# Minibinder variants against a Pseudomonas LuxR family transcriptional regulator

Target, a LuxR family transcriptional regulator from Pseudomonas: MPHTLLPHIGRAIASIGSGHFSSLFHTLIDKQLAVDATHLSSLPQPWQSPPASEVPVFNETVTSSRGTLLLSDSIHLYPVQASESFSCKITVFRALPAQAFSPSERRQLSDITPLLFSILEKHVNALQLAMPSSELRKTESLEERFQERLRETGLSLSERETQVCLGLLAGHTALEQAERLMLKVNTVGSYQRRAAIKLGISGRNSLMRWMYASSEGVFSAC

Starting binder: MSEEEREELLEQYWGARNAMRAAAEIDEDGNLVFSETMRRLYDENEDEFDEFLDELDDDDDDDDDD

Predicted structure:
């Protein structure tokens, strides 16, 4: 049984924007195909960027071992679709005395190259944005996902029902919500029950399940 | 499972779904087109994500007294 890449994909995703990204990304590639080093770069597009001062130049090399690499072979990867703002490149290396990459090995890497660039480009974008707090960004993401899910389902909630659902997602108790909304606790409970009936949920975790359920996956599988 | 671990898994599954969808080609009807390798990875992520989300429902058995 071949080992799965999925845990390594998840770890690379979770490390986007952090100093751990390059080593986890190298590990992801190394699990697909044994490599001794990975070079990652991003340059501003020469034809699209007037001053490229705001687009970061990203240039990192990660090796699997200490010491000098005398190269036996390399693979240069380029994105299928170019970003408008920057150009990413991935190069992987083998050091002597390892054999050059075989055609089968080149195909193995090619199969996941679009995914590799999707992940790398997200990382470069995250470096540009330099978020001061991940918790603030996460809260905004949950609200955006909730509103998008309402649009996807065609369901509508009253303003108060929406407010109490957002409070539930933020982890607020009914008492905390009552204080924030200047309502009685029983009134918050009433809005929560009405929203729960409309959405078919029973609490925060079922609300998250409702928000993240894939209608495309269910629809296409049937 | 801690709240932090739960949120990290959500980020991993949702982020992987979005990264794979962004890497897919779109056909004339708007359907996602994957290579065989990518289809397998996408379906595996969806299956694990669905299982993870189902476990969340078990924690909502009460009347919202977290």

All structures and effects described here come from computation, not from experiment.

## E44R/E46D/D64Q

Due to E44R/E46D/D64Q, the predicted interaction is undermined relative to the baseline, the best design so far, which here is the starting binder. In the binder's second helix, R44 rests against target L6 as E44 did, while positions 46 and 64 make no lasting contact before or after. Binder L41 gains contact with target L6, and binder D57 leaves target S206. These small changes do not identify a culprit, and the substitutions are dropped.

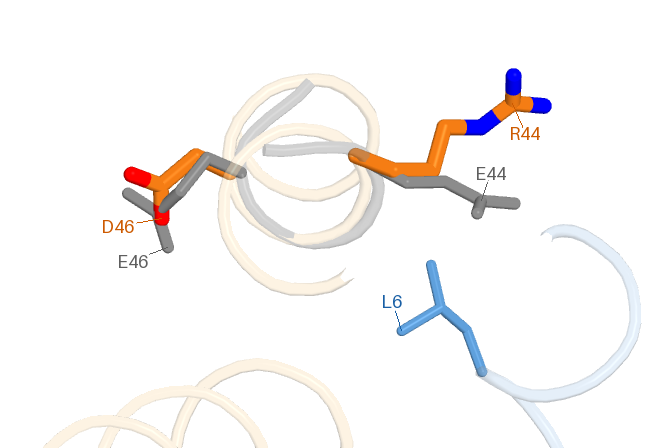
E44R/E46D near target L6, with old side chains in gray, new ones in orange and target residues in blue. Throughout, dashed lines are the polar contacts of just the one model drawn; some don't hold up in repeat predictions, and the text doesn't count them.

## R17Q/A23H/E46L

R17Q/A23H/E46L vs. the baseline: far weaker in the prediction. The variant has no reliable placement on the target. In the baseline's first helix, R17 grazes target Y212 and S214, and A23 sits against target P114; binder E46 has no stable partner. Histidine may be too bulky for the space beside P114, but it is not tested alone.

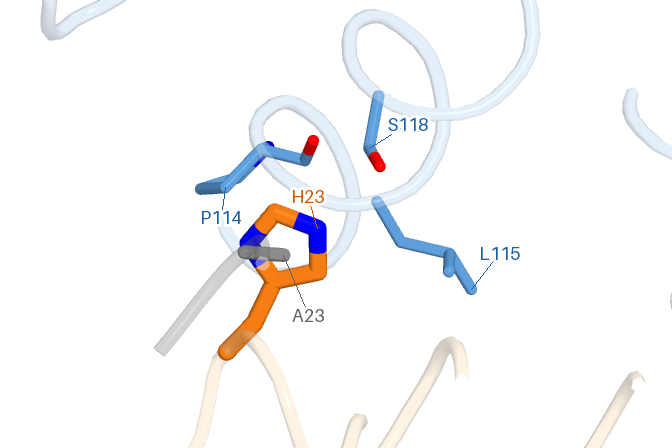
A23H with target P114, L115 and S118.

## F49I

Computationally, the binder carrying F49I binds unfavorably compared with the baseline. F49, in the second helix, lies against target Y212, whereas I49 holds no consistent contact. Binder D57 also loses target S206. A shorter, branched side chain probably cannot replace the reach and flat face that phenylalanine offers the tyrosine.

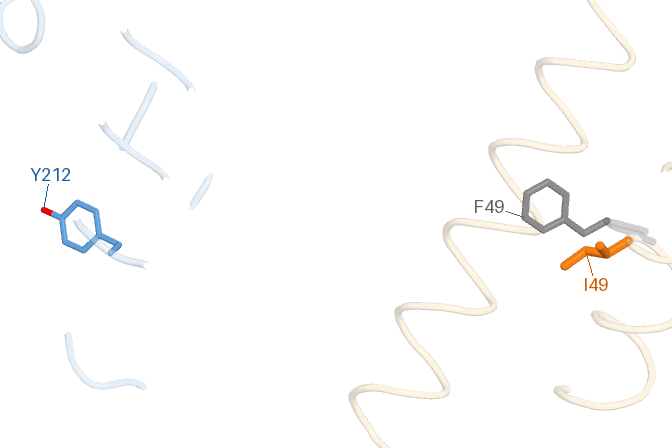
F49I with target Y212.

## E8M/W14L/D60R

Due to E8M/W14L/D60R, the modelled interaction is undermined. In the first helix, M8 gives up E8's marginal contact with target A14, and L14 keeps target Y212 but loses target R145. In the binder's tail, D60 lies along target G203, N205 and S206, hydrogen bonding to the backbone of the last two and to the S206 side chain; R60 keeps none of this.

The binder repositions, losing the salt bridges from its E3 and D57 to target R204 and R209, respectively, and its L56 contact with target M208. Arginine plausibly suits this basic region poorly, though the substitutions' effects cannot be separated.

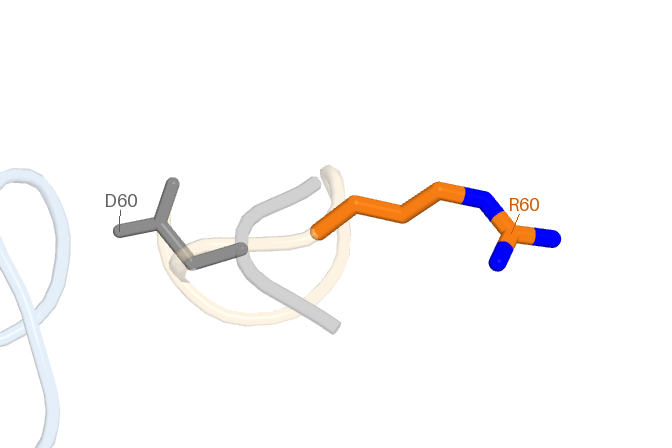
D60R, with no target residue close enough to be drawn.

## E11P

E11P vs. the baseline: predicted to be weaker. Binder E11 only brushes target I13 and A14, and P11 brushes target Y212 instead. Binder L53 trades its packing against target R209 for a backbone hydrogen bond, and binder D57 loses target S206. Proline lacks the amide hydrogen that a helix relies on, so distortion of the first helix is a likely cause.

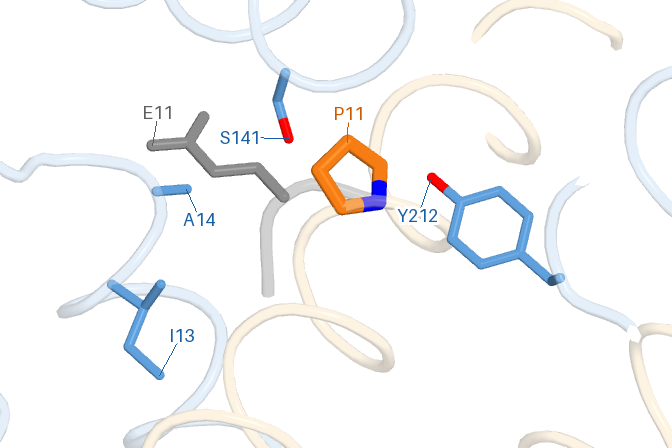
E11P with target I13, A14, S141 and Y212.

## E44N

Computationally, the binder carrying E44N binds very unfavorably compared with the baseline. E44 leans on target L6, but with N44 no dependable binding arrangement emerges. Glutamate and the earlier arginine both reach L6, suggesting that this contact depends more on side-chain length than on charge. Asparagine is shorter and less suited to a helix, although one lost contact hardly explains so large a drop.

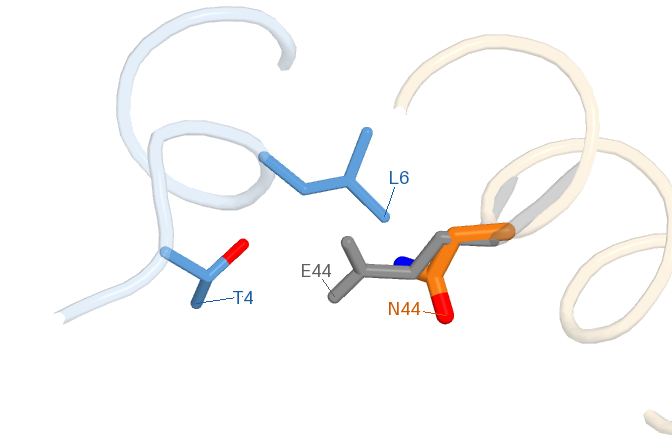
E44N overlaid on the earlier design's pose, with target T4 and L6.

## E7Q/W14H/M38Q

Due to E7Q/W14H/M38Q, the predicted interaction is severely undermined. The variant's position on the target is uncertain. In the baseline, E7 just reaches target R204, W14 spans target R145 and Y212, and M38, in the second helix, covers target L115. Making both large nonpolar side chains more polar may erode separate patches at once, but no single substitution can be blamed.

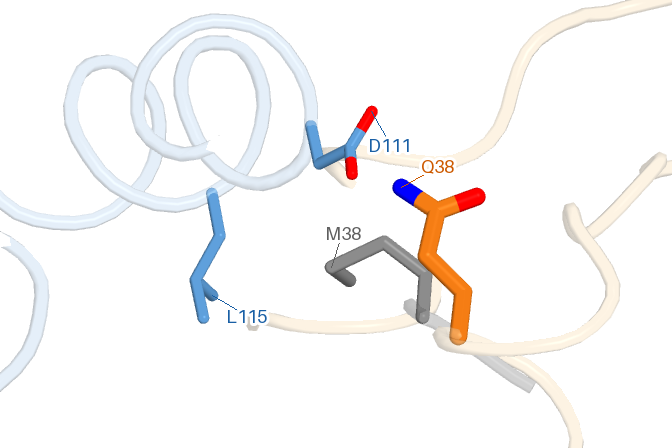
M38Q overlaid on the earlier design's pose, with target D111 and L115.

## F34M/T37A/D63E

F34M/T37A/D63E vs. the baseline: far weaker as modelled. Binder loop positions 34 and 63 have no lasting target contact in either form. T37, early in the second helix, hydrogen bonds to target D111; A37 still touches it but has no hydroxyl to donate. The binder moves, and its E3, L53 and L56 lose target R204, Y212 and M208, respectively. The missing hydrogen bond is a plausible cause, though F34M could also disturb the binder's own fold.

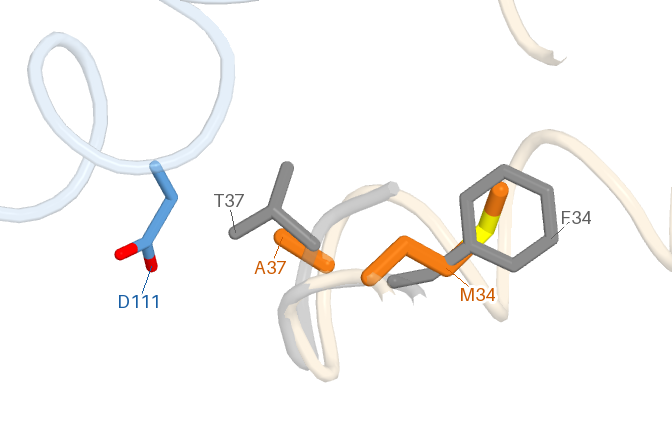
T37A/F34M with target D111.

## F49W

Computationally, the binder carrying F49W binds much less favorably than the baseline. Where F49 meets target Y212, tryptophan yields no trustworthy pose. Since isoleucine also fares worse, the site appears to select for shape: neither a smaller aliphatic group nor a larger aromatic one replaces the phenyl ring.

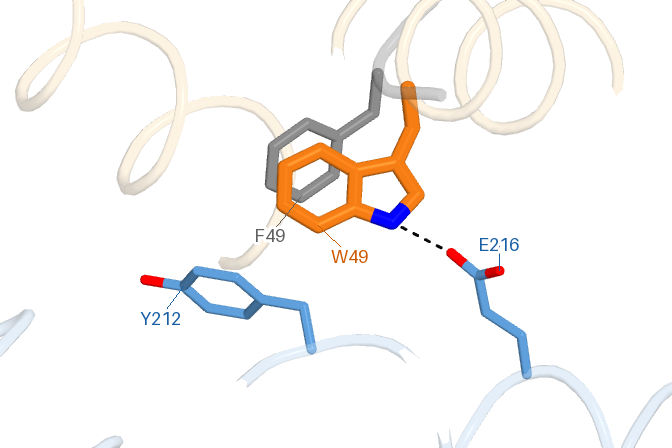
F49W with target Y212 and E216.

## S35N

Due to S35N, the predicted interaction is reinforced. In the loop before the binder's second helix, S35 makes only glancing contact with target D111. N35 settles against that residue and hydrogen bonds to its backbone. The amide seems to supply the reach that serine lacks, adding an anchor beside binder T37. S35N is carried forward as the new baseline.

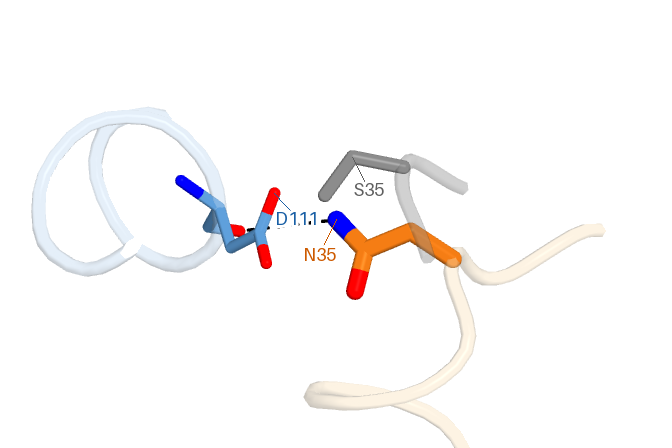
S35N with target D111.

## L53V

L53V vs. the baseline: predicted to be far weaker. In the second helix, V53 touches target R209 and Y212 just as L53 does, but the binder as a whole is displaced. The contacts alone do not explain the loss. Valine is shorter and less comfortable in a helix, so it may preserve them only by forcing a poorer overall fit.

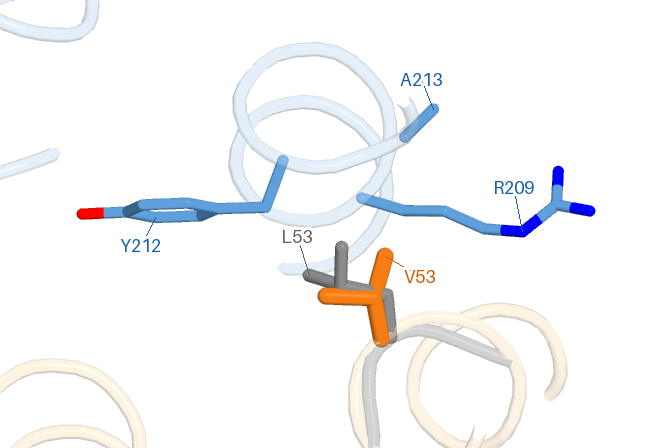
L53V with target R209, Y212 and A213.

## W14L

Computationally, the binder carrying W14L alone binds unfavorably compared with the baseline. As in the earlier combination, leucine retains target Y212 but loses target R145. Tryptophan's broad ring system can lie against both an aromatic ring and an arginine, and that span is probably its value here. W14L may therefore account for some of the loss with E8M/W14L/D60R.

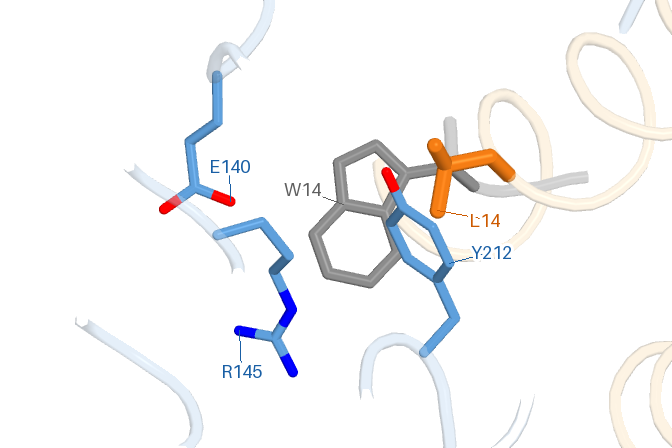
W14L with target E140, R145 and Y212.

## G15D/A16I/N18Q

Due to G15D/A16I/N18Q, the modelled interaction is reinforced. All three positions lie in the binder's first helix. G15 scarcely meets target I13, whereas D15 rests against it and forms a salt bridge with target R137. A16 only skims target I9 and I13, whereas I16 fits against L6, I9 and G10 on the target's N-terminal helix. Position 18 has no stable partner either way.

Charge pairing and fuller hydrophobic packing are both plausible contributors, but neither is isolated. All three substitutions join S35N in the baseline.

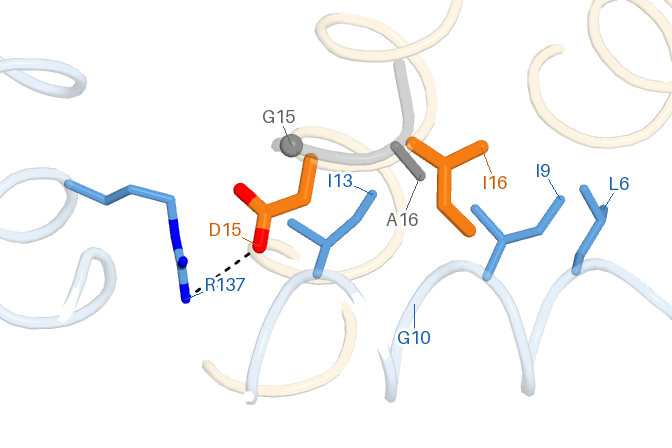
A16I/G15D with target L6, I9, G10, I13 and R137.

## N35Q/M38V/N45V

N35Q/M38V/N45V vs. the baseline: far weaker in the prediction. The variant finds no well-defined pose. In the baseline, N35 bonds to the backbone of target D111, M38 covers target I112 and L115, and N45 touches target L6. Glutamine may overshoot the hydrogen bond, and the valines may fall short or strain the second helix; their shares are unknown.

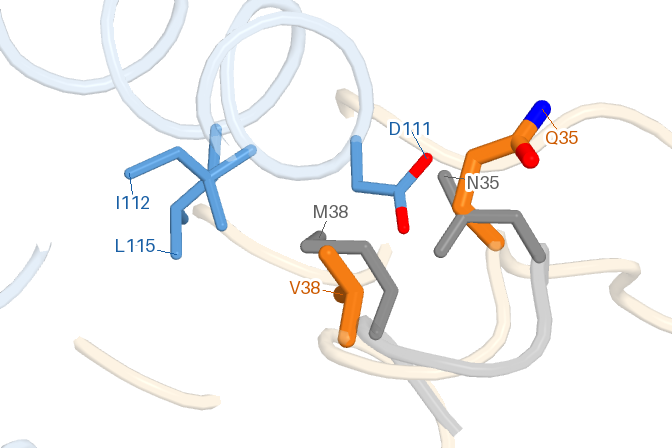
M38V/N35Q with target D111, I112 and L115.

## R21Q/M38L/N45G

Computationally, the binder carrying R21Q/M38L/N45G binds very unfavorably compared with the baseline. Q21 loses R21's faint contact with target S215 and E216, and G45 keeps only a trace of N45's contact with target L6. L38 retains target I112 and L115 and adds P114, while binder A23 gains target L115.

However, the binder shifts, pulling its L10 off target Y212 and its W14 off target R145 and Y212. Local gains seem to come at the expense of the aromatic patch, though which substitution drives the movement is unresolved.

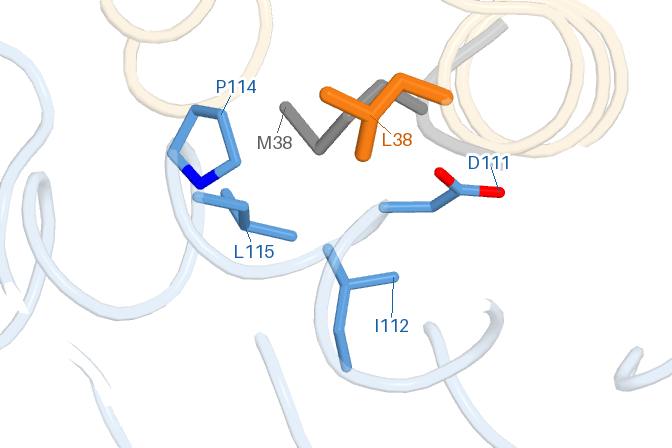
M38L with target D111, I112, P114 and L115.

## D29F

Due to D29F, the predicted interaction is essentially undisturbed. Neither aspartate nor phenylalanine at this binder loop position engages the target consistently, which probably explains the tolerance. Binder L56 loses a backbone hydrogen bond to target N205 at no evident cost. The baseline keeps D29.

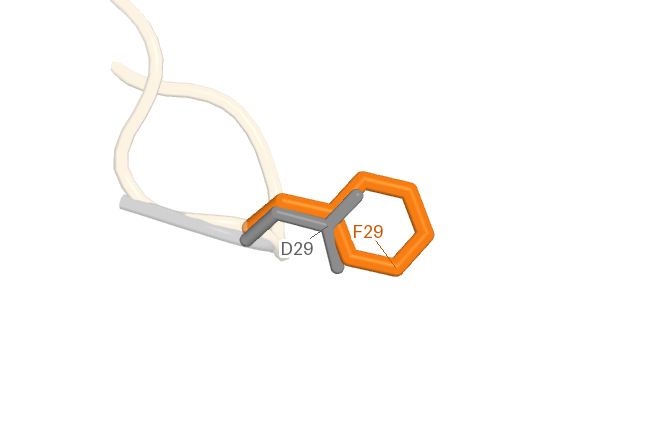
D29F, with no target residue near enough to be shown.

## The resulting design

The best design overall carries G15D/A16I/N18Q/S35N. It is predicted to bind far better than the starting binder, with a confidently modelled interface.

Final binder: MSEEEREELLEQYWDIRQAMRAAAEIDEDGNLVFNETMRRLYDENEDEFDEFLDELDDDDDDDDDD

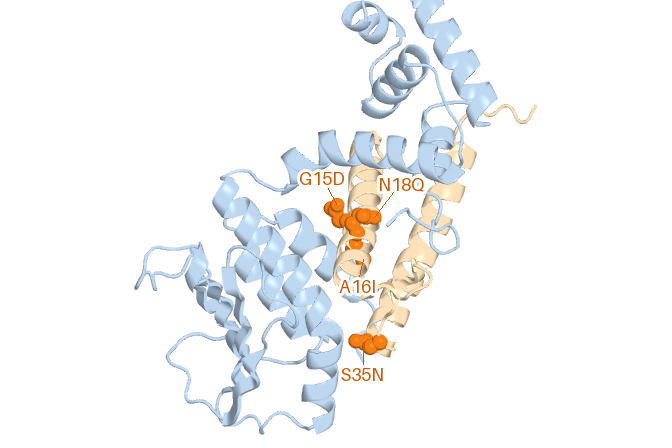
The final complex, with the target pale blue, the binder pale orange and the side chains that differ from the start as orange spheres.

## What this target wants from a binder

Around target Y212, the predictions favor large nonpolar side chains of particular shapes: binder W14 reaching across to target R145, F49 against the tyrosine, and L10 alongside. Nearby target R209 takes binder L53 and a salt bridge from binder D54.

Along the target's N-terminal helix, they favor hydrophobic bulk at binder I16 and L41, and a long side chain at E44. Binder D15 pairs with target R137, although its benefit and that of I16 are only seen together, alongside N18Q.

At target D111, they favor short hydrogen-bonding side chains, binder N35 and T37. Binder M38 and the small A23 cover the neighboring target I112, P114 and L115; the evidence for keeping T37, M38 and A23 comes only from combined substitutions.

The predictions argue against leucine at binder position 14, isoleucine or tryptophan at 49, valine at 53, asparagine at 44 and proline at 11. They also disfavor changes that displace the whole binder, even when the substituted residue keeps or gains contacts.